User: What chemical problem does this site on a DUF2764 domain-containing protein from Clostridia pose for a nanobody?

Target: MASYYYLISSLPDLRTDGDMPFSYEEFLGMCQSNVSESKYEFLSNLTLSSDEGPLLKDWAAFYNNLMSELNYQRSMNLGRAYLKPYDKDSVLTQVIGTVLAAKNPLEAEKILLDYEFENLDSLVGLHTFDDVYLFGYAVKLKLLERQNCFVQEKGKKEFKRLFDQVQQRVYQL

Starting nanobody: QLQLVESGGGLVQAGGSMRLSCAASRNIIIPYMGWHRQAPGKQRELVAKIFSRNPNYADSVKGRFTISRDNTKNTVYLQMNSLKVEDTAVYYCAARELGDYEDYWGQGTQVTVSS

Folding the sequences together gives this model.
Amino acid sequence: MASYYYLISSLPDLRTDGDMPFSYEEFLGMCQSNVSESKYEFLSNLTLSSDEGPLLKDWAAFYNNLMSELNYQRSMNLGRAYLKPYDKDSVLTQVIGTVLAAKNPLEAEKILLDYEFENLDSLVGLHTFDDVYLFGYAVKLKLLERQNCFVQEKGKKEFKRLFDQVQQRVYQL
Amino acid sequence: QLQLVESGGGLVQAGGSMRLSCAASRNIIIPYMGWHRQAPGKQRELVAKIFSRNPNYADSVKGRFTISRDNTKNTVYLQMNSLKVEDTAVYYCAARELGDYEDYWGQGTQVTVSS
């Protein structure tokens, strides 16, 4: 099992109410000499939908459930059925309800970000200095990149795009 | 203010089982709930926590304790099997509201494991 003691010890903690300490490209630069070629490739290609690599299968399962709950609640608001099965979770249901009731896209993003960070903390659990911790950190950086898109008018567009994708999936069942 | 009410403690023989429960007083978003314990003369330590449906356990209780929750009631449970004298402690329920950085704590319930 790989250990990244020196790399991870140099990484500052990430907070939902803090700035990104560096860009994702700068993070990749720090990883390049410390991780295997295959893991560097996973990190280089990382998106919020990635399901290959340490931690990412569990993250993708969570993210798909998040999208499914969003699809369901958006469809109900439009008076339409959502028939695709997914894992029900009453906490997620409450979170998405609050997201859809948010007064603006920035508030909605903050609620999602808080929940996503707490989910990542739970998935990482007690891992330290290993692949699971490192990939959890990488996903948090990607979430902070997404948050930066909501600071301006771009944030409104990205939030609407997310919800519009949800509606299209409902009619494909 | 959020209040947490523990129940289920008491005296149990070593090797026995016990179930603790903790209910939150308000129907609010509580992604994290968990159990800590404090033995006499020791610091409070994490026993188990659950985020939504994802549990984590301290090594000392792995395989013996199971945390679960009923989100419709904002209630968390700790099933304790194969109890040891070392498990004797006051058990505290903890929860944290979404977006908060501080935990709310229950009053504690005594668990005593006799040999």
């Amino acid at each position: 099992m790989a250990s990244y003691y020196y790399l991870i010890s140099s990484l500052p903690d990430l907070r939902t109410d803090g700035d990104m300490p560096f860009s994702y490209e700068e993070f990749l630069g720090m990883c390049q000499s410390n991780v295997s070629e295959s893991k560097y490739e996973f990190l280089s290609n990382l998106t919020l939908s990635s399901d290959e690599g340490p931690l990412l299968k569990d993250w993708a399962a969570f993210y798909n459930n998040l999208m499914s709950e969003l699809n369901y609640q958006r469809s109900m608001n439009l008076g339409r059925a959502y028939l695709k099965p997914y894992d029900k979770d009453s906490v997620l249901t409450q979170v998405i309800g609050t997201v859809l009731a948010a007064k603006n896209p920035l508030e909605a993003e903050k609620i999602l970000l808080d929940y996503e960070f707490e989910n990542l903390d739970s998935l990482v659990g007690l891992h330290t200095f290993d692949d699971v911790y490192l990939f959890g950190y990488a996903v948090k950086l990607k979430l902070l990149e997404r948050q930066n898109c909501f600071v301006q008018e771009k944030g409104k567009k990205e939030f609407k795009r997310l919800f519009d994708q949800v509606q299209q999936r409902v009619y494909q069942l | 203010q959020l209040q947490l009410v523990e129940s289920g403690g008491g005296l149990v023989q070593a090797g026995g089982s016990m179930r603790l429960s903790c209910a939150a007083s308000r129907n609010i978003i509580i992604p994290y709930m968990g159990w800590h314990r404090q033995a006499p003369g020791k610091q409070r330590e994490l026993v188990a926590k659950i985020f939504s449906r994802n549990p984590n356990y301290a090594d000392s209780v792995k395989g013996r304790f199971t945390i679960s929750r009923d989100n419709t009631k904002n209630t968390v449970y700790l099933q304790m099997n194969s109890l040891k004298v070392e498990d004797t402690a006051v058990y505290y329920c903890a929860a944290r509201e979404l977006g908060d950085y501080e935990d709310y704590w229950g009053q504690g319930t005594q668990v005593t494991v006799s040999s």

Advisor: The site is mostly helical and mixes aromatic and aliphatic side chains with polar and charged ones, several acidic. A binder must cover greasy patches without stranding polar groups away from water. The structures and binding effects here come from computation, not measurement. Numbering is sequential along each chain, with no antibody scheme.

User: Trial 1 swaps the binder's Ile29 to Val and Phe51 to Arg. What happens?

Advisor: It comes out behind in the prediction. In CDR1, Ile29 rests on target Gln94 and Val95; in CDR2, Phe51 covers target Tyr115, Glu118, Asn119 and Ser122. The variant has no reliable pose, and either swap could be responsible.

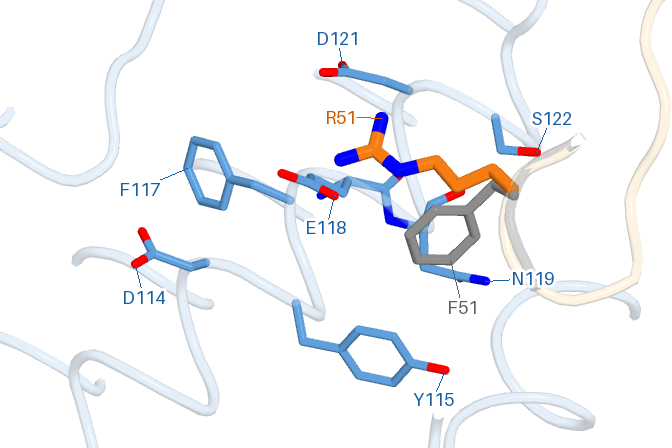
Phe51 to Arg, overlaid on the earlier pose, with the old side chain gray, the new orange, and target residues including Tyr115 and Glu118 blue. These views use one predicted model apiece and draw its polar contacts as dashes; the text counts only contacts that most of the models share.

User: And trial 2, Phe51 to Asn alone?

Advisor: It is a poorer predicted binder, with uncertain placement. A small amide probably cannot replace the ring's packing against target Tyr115.

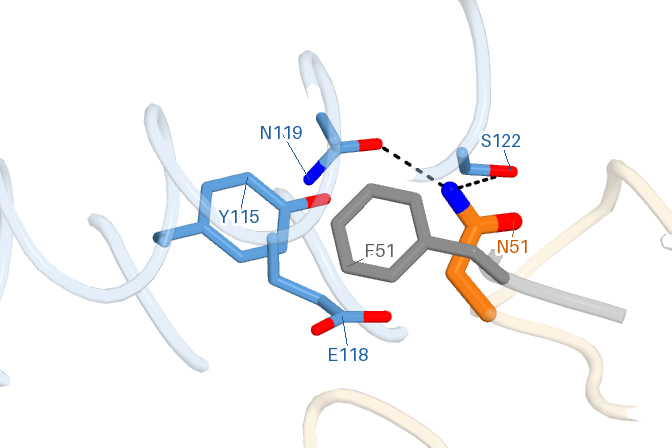
Phe51 to Asn beside target Tyr115, Glu118, Asn119 and Ser122.

User: Trial 3 changes CDR3: Arg96 to Lys and Leu98 to Arg.

Advisor: The prediction puts it behind. Arg96 only grazes target Glu118, while Leu98 lies against target Asp114 and Tyr115. Replacing that greasy contact with a charge may hurt, but no dependable pose shows this.

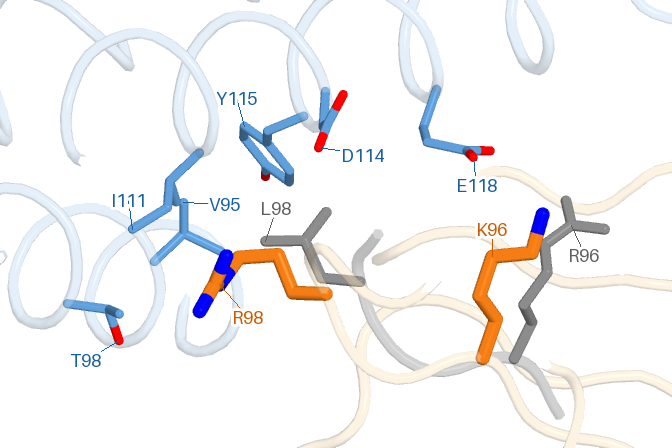
Leu98 to Arg and Arg96 to Lys near target Asp114, Tyr115 and Glu118.

User: What about trial 4, Ser52 to Met and Leu98 to His?

Advisor: This is also a poorer predicted binder. It removes the CDR2 hydroxyl that hydrogen-bonds to target Tyr115 and makes position 98 more polar. Either could matter; the new contacts are unresolved.

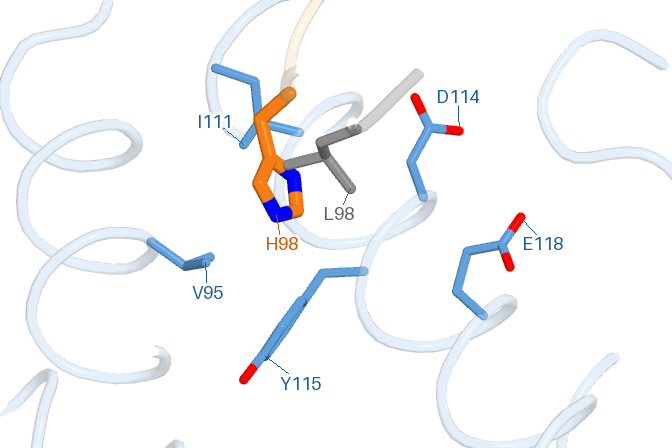
Leu98 to His near target Ile111, Asp114 and Tyr115.

User: Trial 5 swaps Arg53 to Lys, in CDR2.

Advisor: It comes out ahead in the prediction and becomes the baseline. Both residues hydrogen-bond to the target's Lys88 backbone and lean on its Asp89, where positive charge is chemically suitable. These matching contacts do not explain the gain.

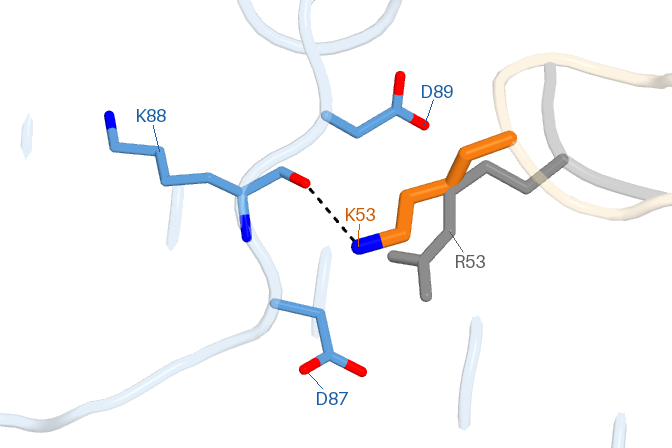
Arg53 to Lys beside target Asp87, Lys88 and Asp89.

User: Trial 6 combines Ser52 to Gly, Lys53 to Gly and Tyr101 to Glu.

Advisor: It falls far behind in the prediction. In the baseline, Ser52 hydrogen-bonds to target Asp89 and Tyr115, while CDR3's Tyr101 meets target Arg15 and Thr16. The glycines remove contacting side chains and may loosen CDR2, but without a trustworthy pose, the cause stays open.

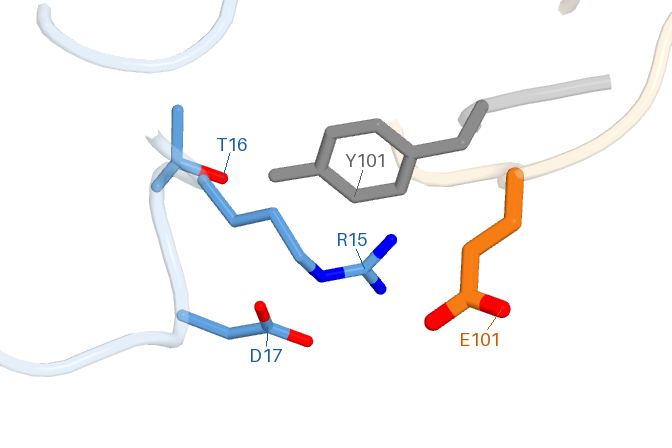
Tyr101 to Glu, overlaid on the earlier pose, near target Arg15, Thr16 and Asp17.

User: How does trial 7 fare, with Ile30 to Leu, Lys53 to Glu and Gly99 to Asn?

Advisor: It is a much poorer predicted binder and cannot be placed reliably. Ile30 has no steady target contact, and Gly99's backbone hydrogen-bonds to target Glu118. Glu53 might repel target Asp89, or Asn99 might distort CDR3.

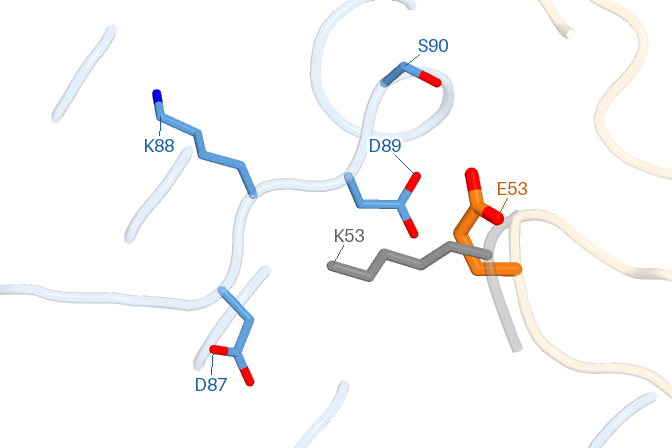
Lys53 to Glu near target Asp87, Lys88 and Asp89.

User: Trial 8 pairs Ser52 to Ile with Gly99 to Ala.

Advisor: The pair lands far behind in the prediction, with no settled pose. Isoleucine cannot make serine's side-chain hydrogen bonds, and alanine may strain the backbone that meets target Glu118. Neither effect is isolated.

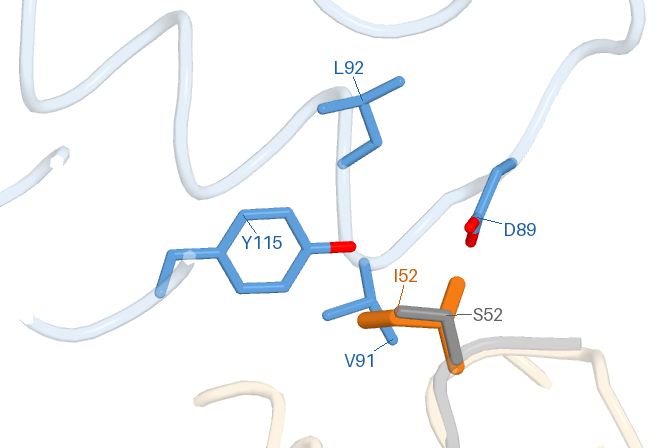
Ser52 to Ile, overlaid on the earlier pose, near target Asp89, Val91 and Tyr115.

User: Trial 9 pairs Ser52 to Tyr with Tyr101 to Arg.

Advisor: This is a better predicted binder, and both swaps carry forward. Tyr52 trades serine's hydrogen bonds for packing against target Phe62 and Leu92, natural partners for a ring. Arg101 makes no lasting contact here.

Elsewhere, binder Asn54 and Asn56 gain hydrogen bonds to target Ser122, while binder Asn71 loses target Ser90 and binder Leu98 loses target Asp114. The aromatic packing plausibly helps, but the gain belongs to the pair.

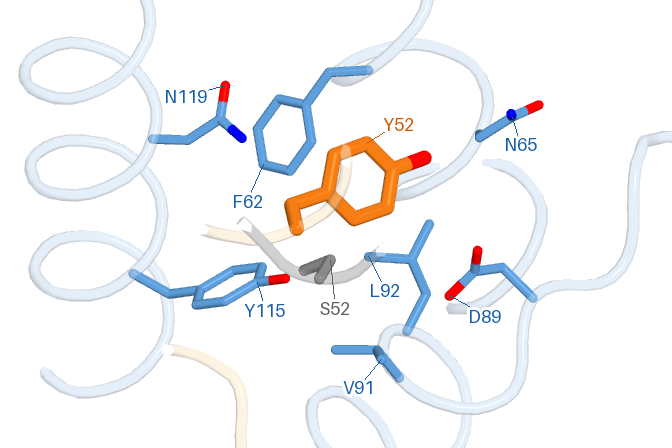
Ser52 to Tyr among target Phe62, Asn65, Asp89 and Leu92.

User: Trial 10 swaps Phe51 to Leu and Asn54 to Arg.

Advisor: It comes out far behind in the prediction. It replaces the ring on target Tyr115 and the CDR2 amide touching target Ser122 and Leu123. No credible pose shows what the replacements do.

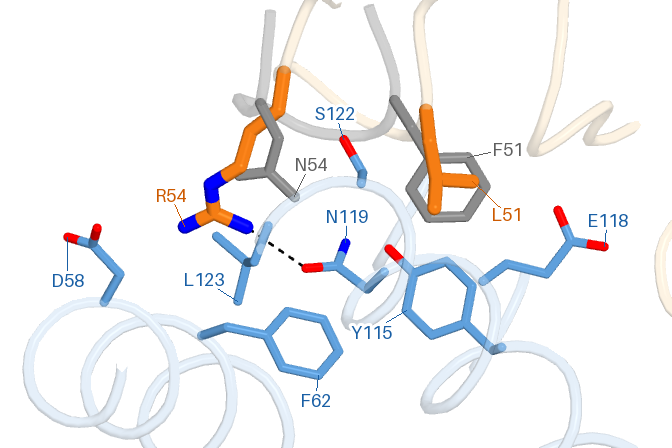
Phe51 to Leu and Asn54 to Arg near target Tyr115, Ser122 and Leu123.

User: Trial 11 combines Ile28 to His, Phe51 to Leu and Asn54 to Arg.

Advisor: The prediction puts this ahead, so all three join the baseline. Leu51 keeps the packing against target Tyr115, Glu118 and Asn119. Arg54 retains target Ser122 and Leu123 and, with its longer reach, adds hydrogen bonds to target Asn119, including its backbone. Binder Pro31 gains contact with target Val95, and binder Tyr32 with target Tyr115.

Only His28, in CDR1, separates this from trial 10, yet like isoleucine it merely brushes target Gln94. Its contacts do not explain the reversal.

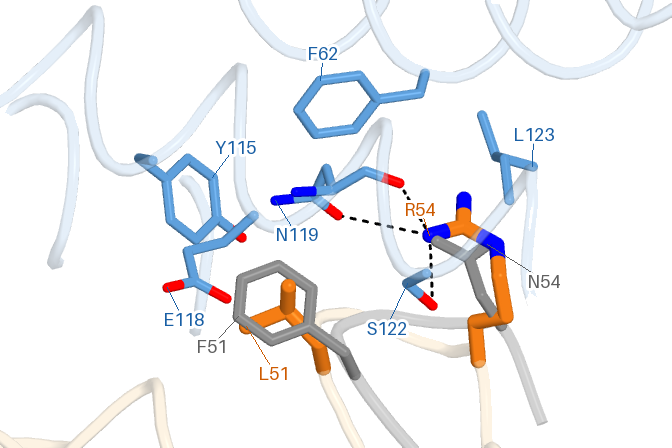
Phe51 to Leu and Asn54 to Arg near target Tyr115, Asn119 and Ser122.

User: What does Ile29 to Leu do in trial 12?

Advisor: It gives a much poorer predicted binder. Ile29 sits against target Ser90, Val91 and Gln94, whereas the variant's placement is uncertain. The two residues are equal in size and similarly greasy, so branching probably matters.

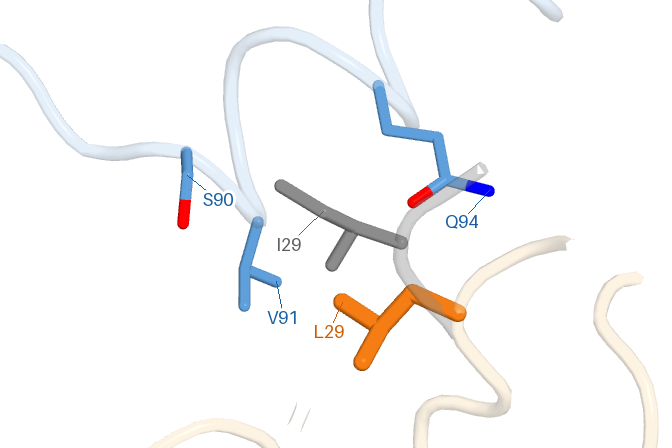
Ile29 to Leu beside target Ser90, Val91 and Gln94.

User: And trial 13, Tyr32 to Ser in CDR1?

Advisor: It comes out about level in the prediction, and the baseline keeps Tyr32. Serine gives up the ring's contacts with target Tyr115 and Glu118, but binder Leu98 picks up target Tyr115, perhaps compensating.

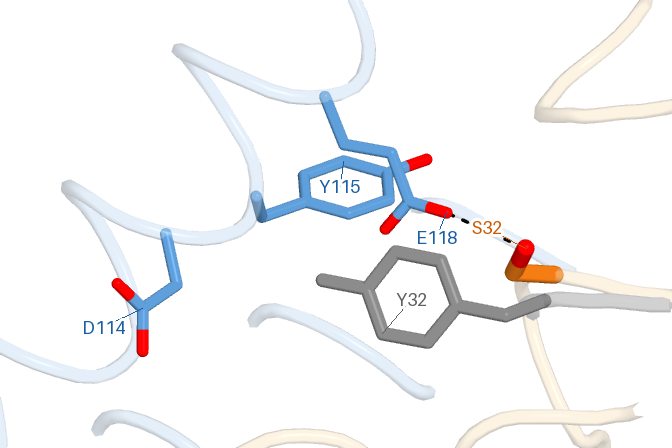
Tyr32 to Ser near target Asp114, Tyr115 and Glu118.

User: Trial 14 changes CDR2: Tyr52 to His, Arg54 to Phe and Asn56 to Lys.

Advisor: This is a far poorer predicted binder, with no clear pose. In the baseline, Tyr52 touches target Phe62, Asp89 and Leu92 and hydrogen-bonds to target Asn65, while Arg54 and Asn56 bond to target Ser122. Histidine is shorter, phenylalanine lacks side-chain donors and lysine lacks the amide, so several losses may combine.

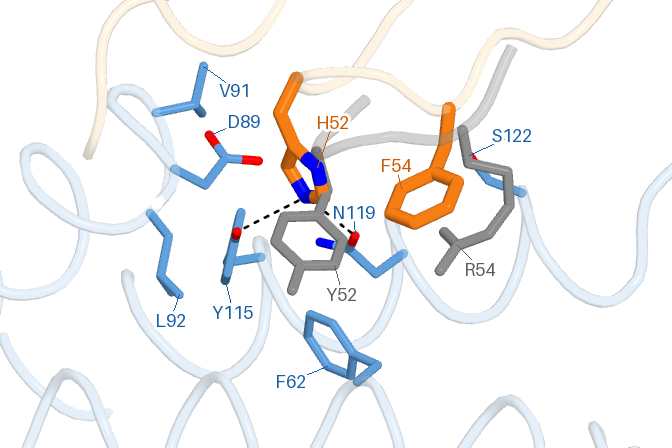
Tyr52 to His and Arg54 to Phe near target Phe62, Leu92, Asn119 and Ser122.

User: Trial 15 swaps Leu51 to His and Tyr52 to Asn.

Advisor: It ends up far behind in the prediction, and the pose shifts. His51 keeps leucine's partners and hydrogen-bonds to target Glu118. Asn52 meets target Val91 and bonds to target Tyr115, but misses target Phe62, Asn65 and Leu92. Binder Leu98 gains packing while CDR1 loses some. The new contacts apparently do not repay those lost.

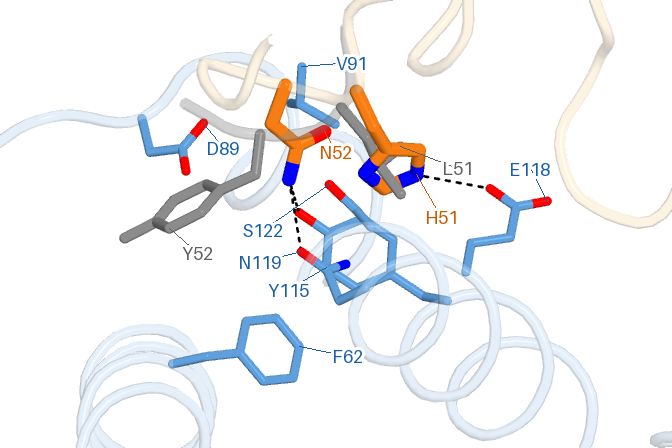
Tyr52 to Asn and Leu51 to His near target Phe62, Val91, Tyr115 and Glu118.

User: Which design is best overall?

Advisor: The trial 11 design, a far better predicted binder than the start. It carries Ile28 to His, Phe51 to Leu, Ser52 to Tyr, Arg53 to Lys, Asn54 to Arg and Tyr101 to Arg.

Final nanobody: QLQLVESGGGLVQAGGSMRLSCAASRNHIIPYMGWHRQAPGKQRELVAKILYKRPNYADSVKGRFTISRDNTKNTVYLQMNSLKVEDTAVYYCAARELGDREDYWGQGTQVTVSS

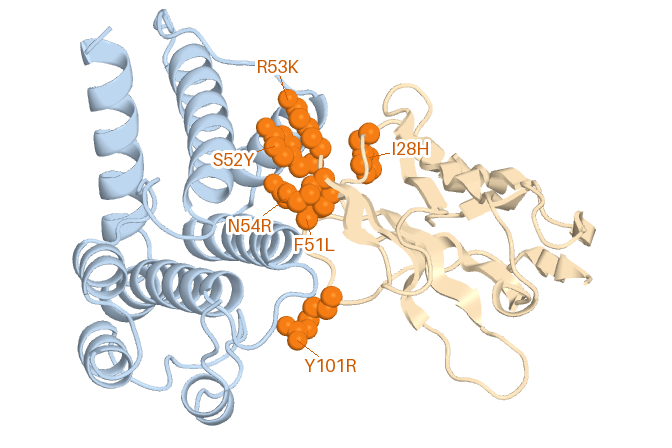
The whole final complex, target pale blue and binder pale orange, with side chains that differ from the start as orange spheres.

User: What does this target want from a binder?

Advisor: The predictions favor a CDR2 that combines packing with hydrogen bonding: a hydrophobic residue at 51 against target Tyr115, tyrosine at 52 reaching target Phe62, Leu92 and Asn65, and polar partners such as Arg54 and Asn56 for target Asn119 and Ser122. Lysine is preferred at 53. Leu51 and Arg54 are favored only alongside His28.

Around that core, binder Ile29 fits against target Val91 and Gln94, Pro31 against target Val95, and Leu98 against target Val95, Thr98 and Ile111. In the final model, binder Arg96 and Arg101 form salt bridges with target Glu118 and Asp17 respectively, though Arg101 also sits near the like-charged target Lys110. Framework Asp59 and Asn71 meet target Leu126 and Ser90. The binder's Tyr32 ring appears dispensable.

The predictions argue against leucine at 29 and asparagine at 51. Less directly, since these come in combined swaps, they disfavor an acid at 53, polar or charged replacements at 98, and shrinking Tyr52 to histidine or asparagine.